# Side-chain replacements in a minibinder against ribosomal protein bS20

The starting design was a 65-residue minibinder that lay with its third helix against a helical, arginine-rich face of its target, the small ribosomal subunit protein bS20 from the Cyanobacteriota/Melainabacteria group. None of the binders described here was made or assayed, and all structures and binding effects are predictions.

Target sequence: MANIKSAKKRIEVAERNRKRNVFFKSSVRTAIRRVNEALVAYDENKDADAVKAALSKVFSLIDRCVLKGIYHKNTAARYKSRANQRVKLRLTAS

Starting binder sequence: MVEAQRKYVNRLLANPRISADARSKLEAILRGVNGASDEDDDRIQELWFAIDKVTVQIKAEERAQ

Computed backbone of the complex, before any changes:
Amino acid sequence: MANIKSAKKRIEVAERNRKRNVFFKSSVRTAIRRVNEALVAYDENKDADAVKAALSKVFSLIDRCVLKGIYHKNTAARYKSRANQRVKLRLTAS
Amino acid sequence: MVEAQRKYVNRLLANPRISADARSKLEAILRGVNGASDEDDDRIQELWFAIDKVTVQIKAEERAQ
């Protein structure tokens, strides 16, 4: 009886961890989409703080993905660098 | 991601006053978007950066009119 209960708990933990990893990757992609939306809005409203806040969210989520072993640090550095370059390009060109 | 890129590029292309150079660049980008997979995160980000560069060019050209 105890072994069956322990095996069921391990299956539930593994399922939760898998869903967590998918959630974090999806959250990073959503955060990048929100940077895109903030940049489009910036064309009209010139709200640099909104763009910077969206970028900060991307960095935070990417860093969490590295800590959880979801992203390799080289992947994270590349994604952060590209997101930052996009924001700098759009904000300095305005 | 790819759908958002396609929608944005097509919106820029719908403006008849963009330069021929900007239009040519956007058409090349659209071909890249049409061949890209949503799962290729690196390619998707490269395409966004290319789109951003042309967006900046269009804005600069509008100011130079």
């Amino acid at each position: 009886m105890a072994n069956i209960k322990s095996a069921k708990k391990r299956i539930e933990v593994a399922e939760r961890n898998r869903k967590r990893n998918v959630f974090f990757k999806s959250s990073v992609r959503t955060a990048i989409r929100r940077v895109n939306e903030a940049l489009v809005a910036y064309d009209e409203n010139k709200d640099a703080d909104a763009v910077k806040a969206a970028l900060s969210k991307v960095f935070s989520l990417i860093d969490r993905c590295v800590l959880k072993g979801i992203y390799h640090k080289n992947t994270a550095a590349r994604y952060k660098s590209r997101a930052n370059q996009r924001v700098k390009l759009r904000l300095t060109a305005s | 991601m790819v759908e958002a890129q396609r929608k944005y590029v097509n919106r820029l292309l719908a403006n008849p006053r963009i330069s021929a150079d900007a239009r040519s660049k956007l058409e090349a980008i659209l071909r890249g978007v049409n061949g890209a997979s949503d799962e290729d995160d690196d390619r998707i980000q490269e395409l966004w950066f290319a789109i951003d560069k042309v967006t900046v060019q269009i804005k600069a050209e509008e100011r130079a009119q």

Salt bridges ran along the interface, joining binder D41 to target R29, D42 to R78 and R82, E46 to R82, D52 to R86 and R90, and K59 to D43. Among these pairs, binder Q45, W48, F49, K53 and V56 packed along a strip of the target that included N36, Y79, R86, L89 and A93. Each variant was compared with its parent, the best design at that stage.

## 1. D52L

Binder D52, in helix 3, lay against target R86 and R90 and formed salt bridges with both. With leucine in its place, binding was predicted to weaken greatly. The variant could not be placed reliably on the target, which suggested that the starting interface depended on those charge pairs.

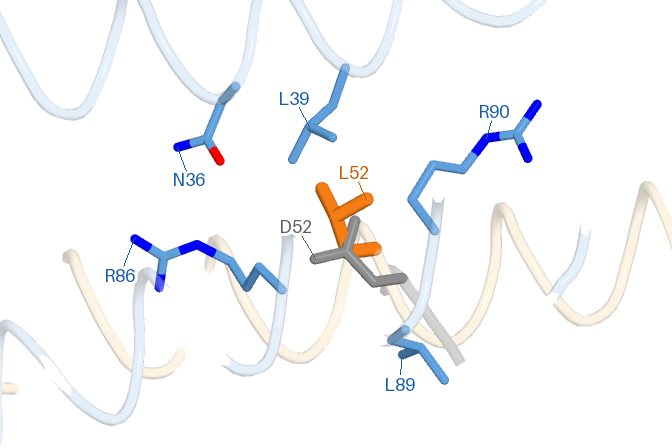
D52L beside target R86, L89 and R90, with the old side chain in gray, the new one in orange and target residues in blue. Here and below, any dashes link polar atoms that lie close in one sampled model; the text goes by what most predictions agree on, which may be fewer bonds.

## 2. A4L

Binder A4, in helix 1, had no consistent contact with the target. The sequence containing A4L was predicted to bind more tightly and became the parent. Leucine reached target N36 and E37, while binder Y8 settled against target D43 and formed hydrogen bonds to it and to R90. Helix 3 lost its packing against target Y79 and a backbone hydrogen bond to R82, but recruiting helix 1 as a second contact surface probably outweighed this.

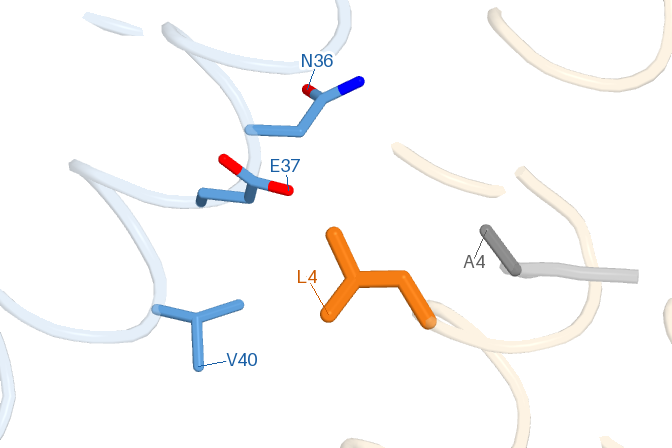
A4L with target N36, E37 and V40.

## 3. D52E

D52E lengthened the acidic side chain bridging target R86 and R90 by one methylene. The variant showed poorer predicted binding. Glutamate touched target L89 and kept the R90 salt bridge but lost the one to R86. Binder L4 also lost its packing, and Y8 its hydrogen bond to target D43, although binder M1 and D41 gained contacts. The extra length may have shifted the binder, so that conserving charge was insufficient.

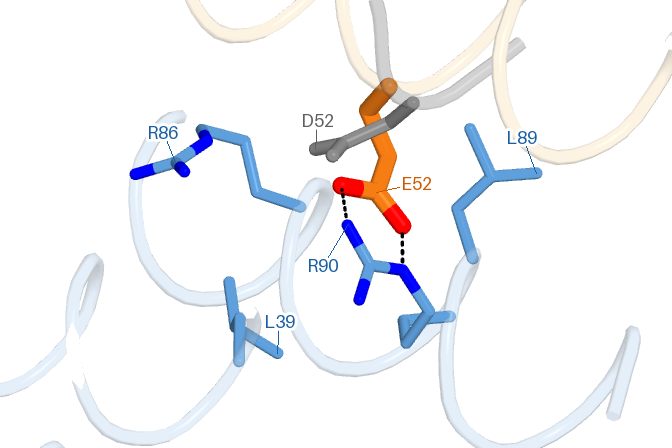
D52E among target L39, R86, L89 and R90.

## 4. F49K

Binder F49, in helix 3, rested on target Q85 and R86. In the model, the F49K variant seemed to bind about as strongly as the parent, which was retained. Lysine made no lasting contact, while binder M1 gained one with target N36. The aromatic ring was apparently dispensable.

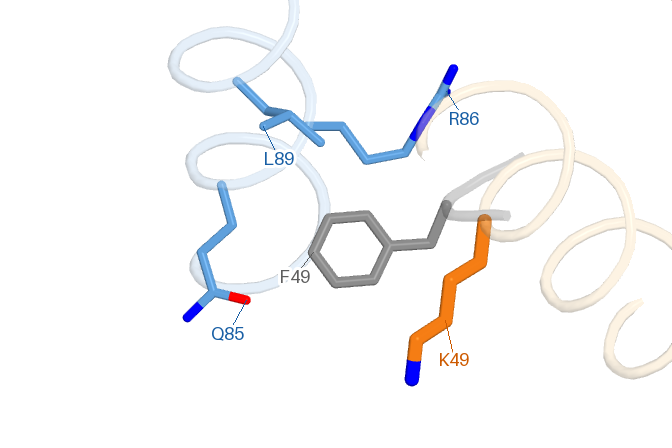
F49K with target Q85, R86 and L89.

## 5. V56F

Binder V56, farther along helix 3, sat against target L89 and A93. For V56F, the prediction was of severely weakened binding relative to the parent. No dependable arrangement of the complex emerged, possibly because a phenyl ring needed more room than the closely packed helices allowed.

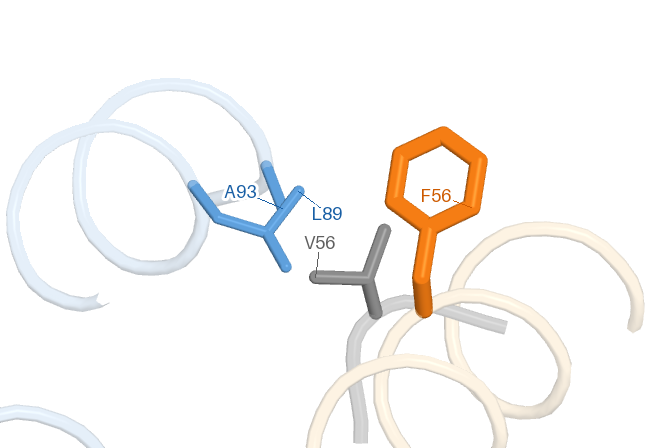
V56F opposite target L89 and A93.

## 6. K59E

K59E reversed the charge of a helix 3 lysine that paired with target D43 but also lay near the positive target K46. The computed outcome was a loss of binding strength. Glutamate put a negative charge beside target D43, and binder Y8 lost its hydrogen bond to target R90. Repulsion probably contributed, and a new salt bridge from binder R11 to target D43 did not appear to compensate.

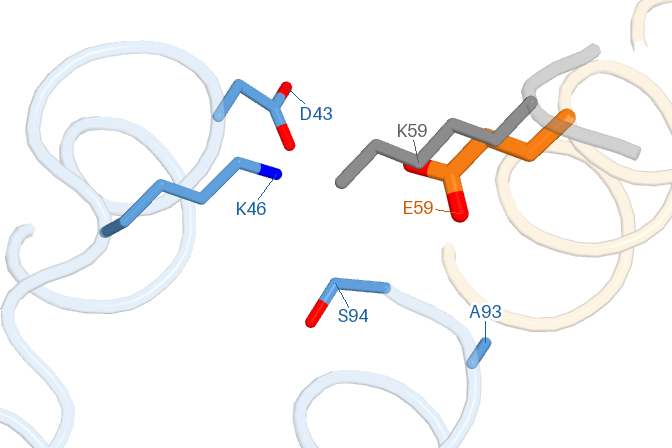
K59E near target D43 and K46.

## 7. F49M

F49M exchanged the ring lying on target Q85 and R86 for a flexible, nonpolar chain. With this replacement, binding was expected to strengthen, and the variant became the parent. Methionine touched the same residues, so the contacts alone did not explain the gain. It may have fitted the aliphatic parts of those side chains better than a rigid ring, without bringing the positive charge of lysine.

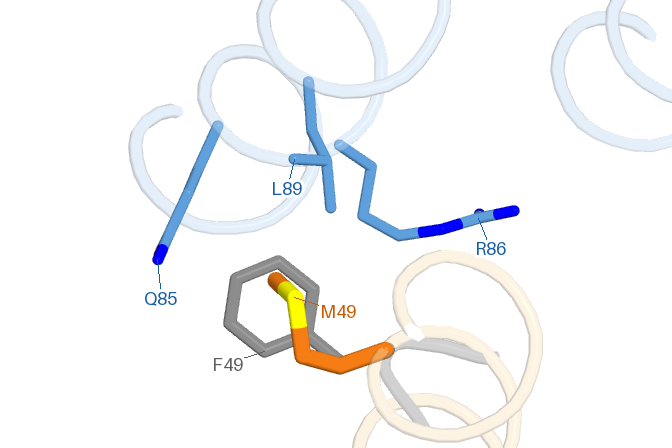
F49M beside target Q85, R86 and L89.

## 8. Q45H

Binder Q45, in helix 3, leaned on target R82. The sequence containing Q45H bound more tightly in the model and was carried forward. Histidine kept that contact and also reached target R86, while binder D41 gained a hydrogen bond to target Y79. The flat, polar imidazole plausibly offered the arginines a better packing surface.

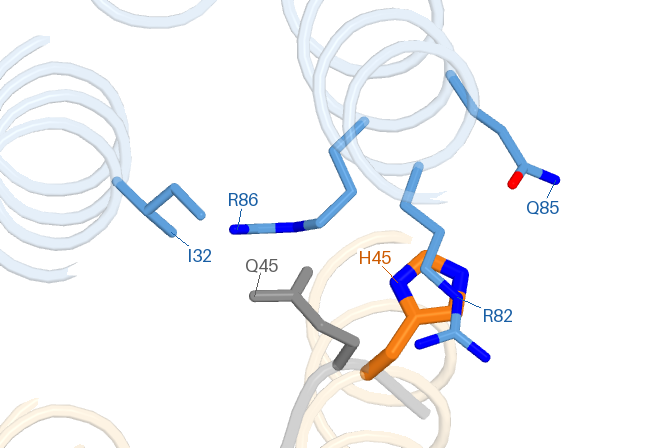
Q45H with target R82, Q85 and R86.

## 9. D52L

In the parent carrying A4L/Q45H/F49M, binder D52 still formed salt bridges with target R86 and R90. Here the D52L variant showed better predicted binding and became the parent. Leucine packed against target R86, L89 and R90. Binder H45 gained a hydrogen bond to target R86, W48 reached target V40, and M49 reached target L89. In exchange, the binder lost the hydrogen bond from Y8 to target R90, the packing of V56 against target L89 and the salt bridge from K59 to target D43.

The same replacement had been very damaging in the starting design. The intervening replacements, whose separate roles in this reversal were not resolved, may have secured the binder enough to let nonpolar packing on the arginine stems substitute for charge pairing.

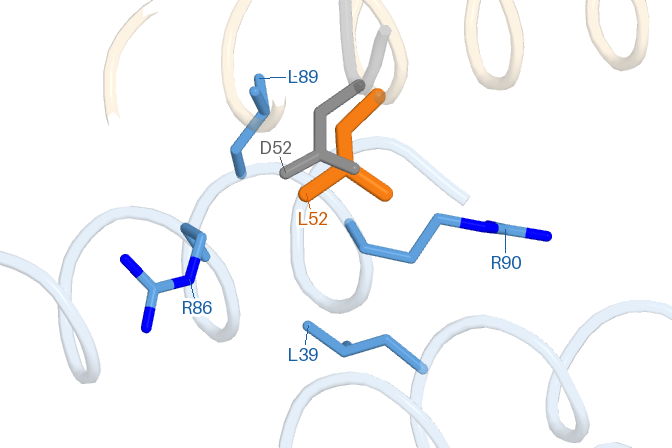
D52L among target L39, R86, L89 and R90.

## 10. H45L

Binder H45 now lay against target R82 and Q85, with hydrogen bonds to Q85 and R86. The H45L variant appeared, by prediction, to bind far less strongly than the parent. Its position on the target was uncertain. Leucine lacks the polar side-chain atoms of both histidine and glutamine, and probably suited these surroundings poorly.

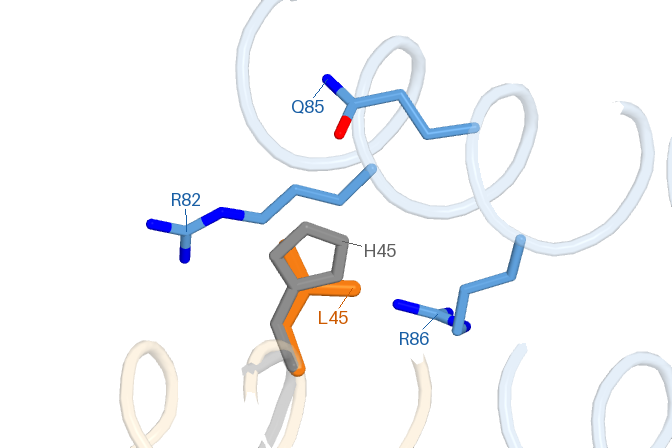
H45L, overlaid on the parent's pose, with target R82, Q85 and R86.

## 11. L52K

Binder L52 nestled among target R86, L89 and R90. For L52K, computed binding was greatly weakened relative to the parent. No trustworthy binding geometry was found, consistent with repulsion between lysine and the flanking arginines.

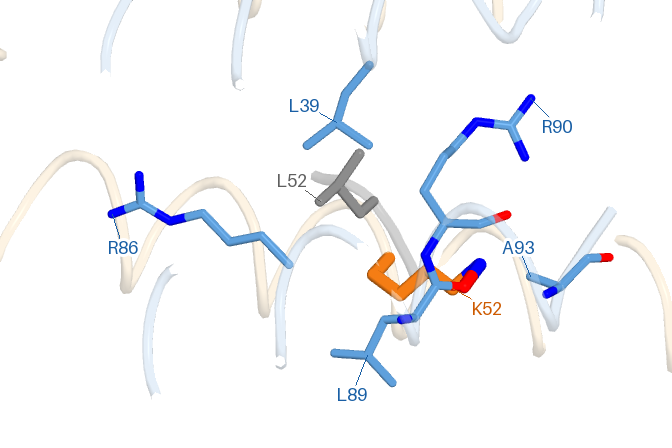
L52K near target R86, L89, R90 and A93.

## 12. L52R

L52R put arginine in place of the same leucine, which contacted target R86, L89 and R90. The predicted outcome was a large loss of affinity. The complex was again poorly defined, and the likeliest cause was a bulky positive group entering an already positive patch.

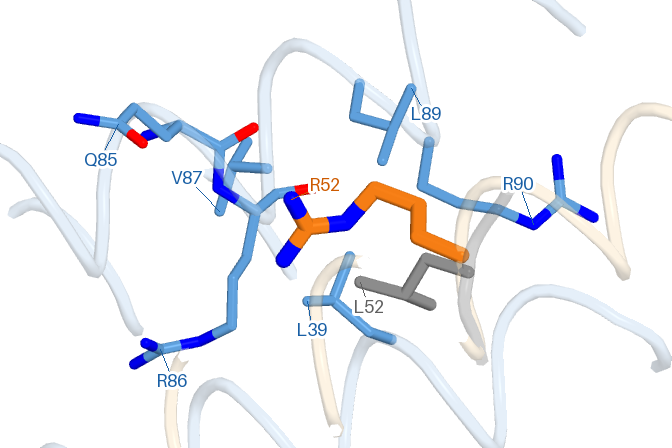
L52R, overlaid on the parent's pose, with target R86, L89 and R90.

## 13. L52P

L52P introduced proline into helix 3, where leucine had spanned target R86, L89 and R90. With this replacement, binding was expected to weaken sharply. Proline touched only target L89, and binder D41, K53 and T55 lost their interactions with target Y79, L89 and R90, respectively. Lacking a backbone amide hydrogen, proline probably distorted the main binding helix.

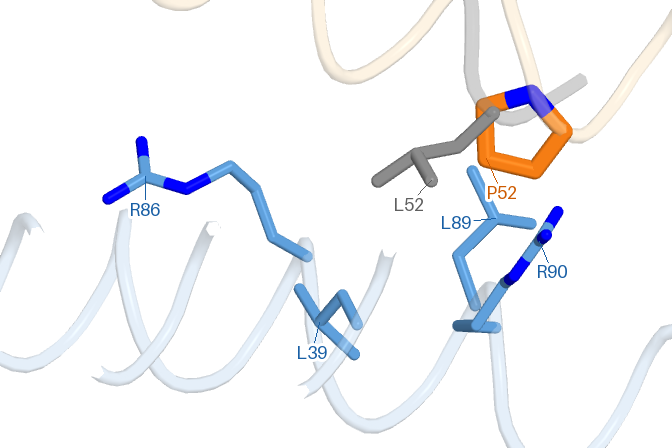
L52P with target L39, R86, L89 and R90.

## 14. R63M

Binder R63, near the end of helix 3, only grazed target A93 and S94. The sequence containing R63M bound with essentially unchanged predicted tightness and was not adopted. Methionine found no stable partner, suggesting that this peripheral position contributed little.

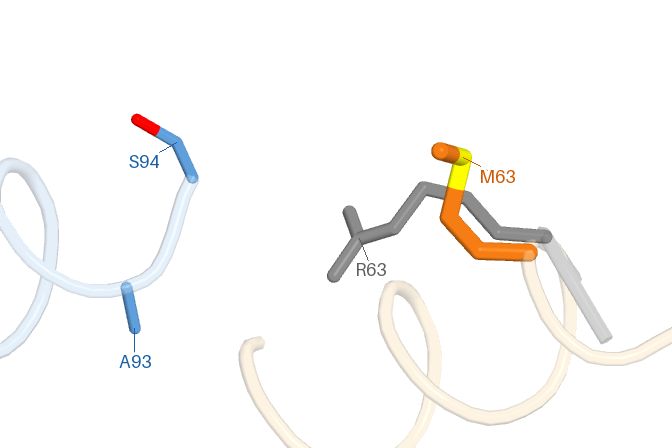
R63M near target A93 and S94.

## 15. L4Y

Binder L4 linked helix 1 to target N36 and E37. The L4Y variant showed much poorer binding in the model. Tyrosine kept the contact with target E37 but exchanged N36 for V40, a small shift that did not by itself explain so large an effect. The ring may have been too bulky for a site where leucine had outperformed alanine.

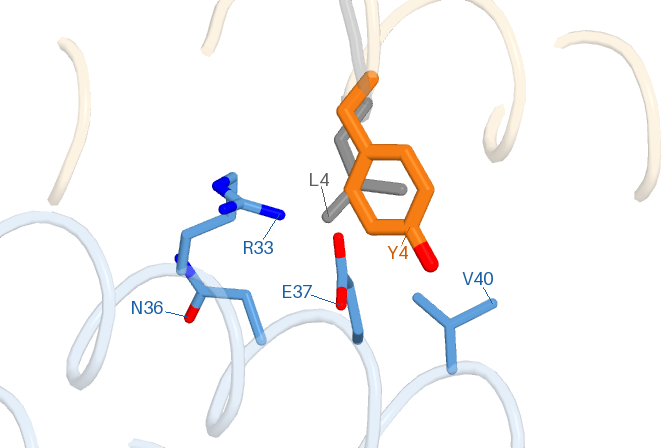
L4Y beside target R33, N36, E37 and V40.

## 16. R11V

Binder R11, in helix 1, formed a hydrogen bond to the backbone of target V40. The R11V variant seemed, as modelled, to bind about as strongly as the parent, which was kept. Valine had no persistent contact with the target, so the hydrogen bond apparently added little.

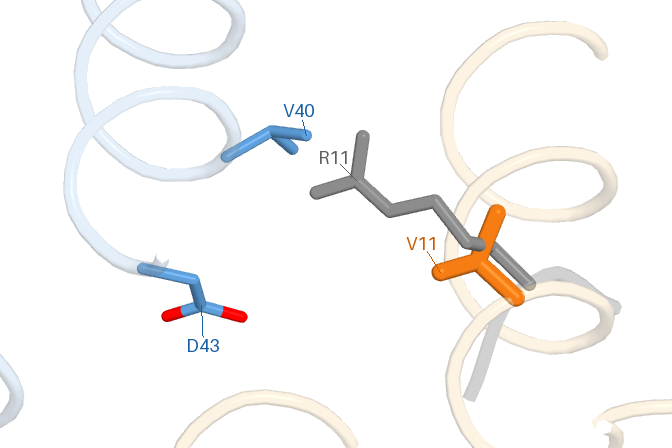
R11V with target V40 and D43.

## The final design and the preferences of bS20

The best design overall was variant 9, carrying A4L/Q45H/F49M/D52L. It was predicted to bind far better than the starting design, and its interface was modelled with confidence.

Final binder sequence: MVELQRKYVNRLLANPRISADARSKLEAILRGVNGASDEDDDRIHELWMAILKVTVQIKAEERAQ

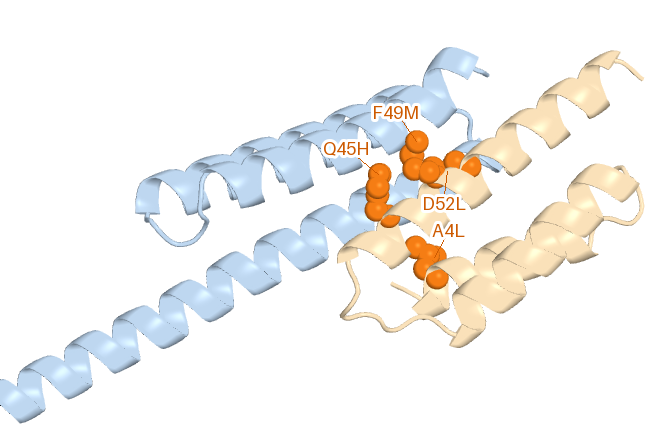
The final complex, with the target in pale blue, the binder in pale orange and the side chains of A4L/Q45H/F49M/D52L as orange spheres.

The predictions favored an interface carried by helix 3, with binder W48, M49, L52 and V56 forming a nonpolar ridge against target R86, L89, R90 and A93. Polar contacts adjoined it, from histidine at binder position 45 to target Q85 and R86, and from binder D41 and D42 to target R29 and R82. Helix 1 added a second surface, with a medium-sized aliphatic residue at position 4 against target N36 and E37, and Y8 against target V40 and D43. Methionine was the best residue tried at binder position 49, whereas leucine was preferred to aspartate at 52 only once the surrounding interface had changed.

On the binder, the predictions disfavored positive charge, glutamate or proline at 52, large aromatic rings at 4 and 56, leucine at 45, and negative charge at 59, opposite target D43. Positions 11 and 63 each tolerated the one replacement examined.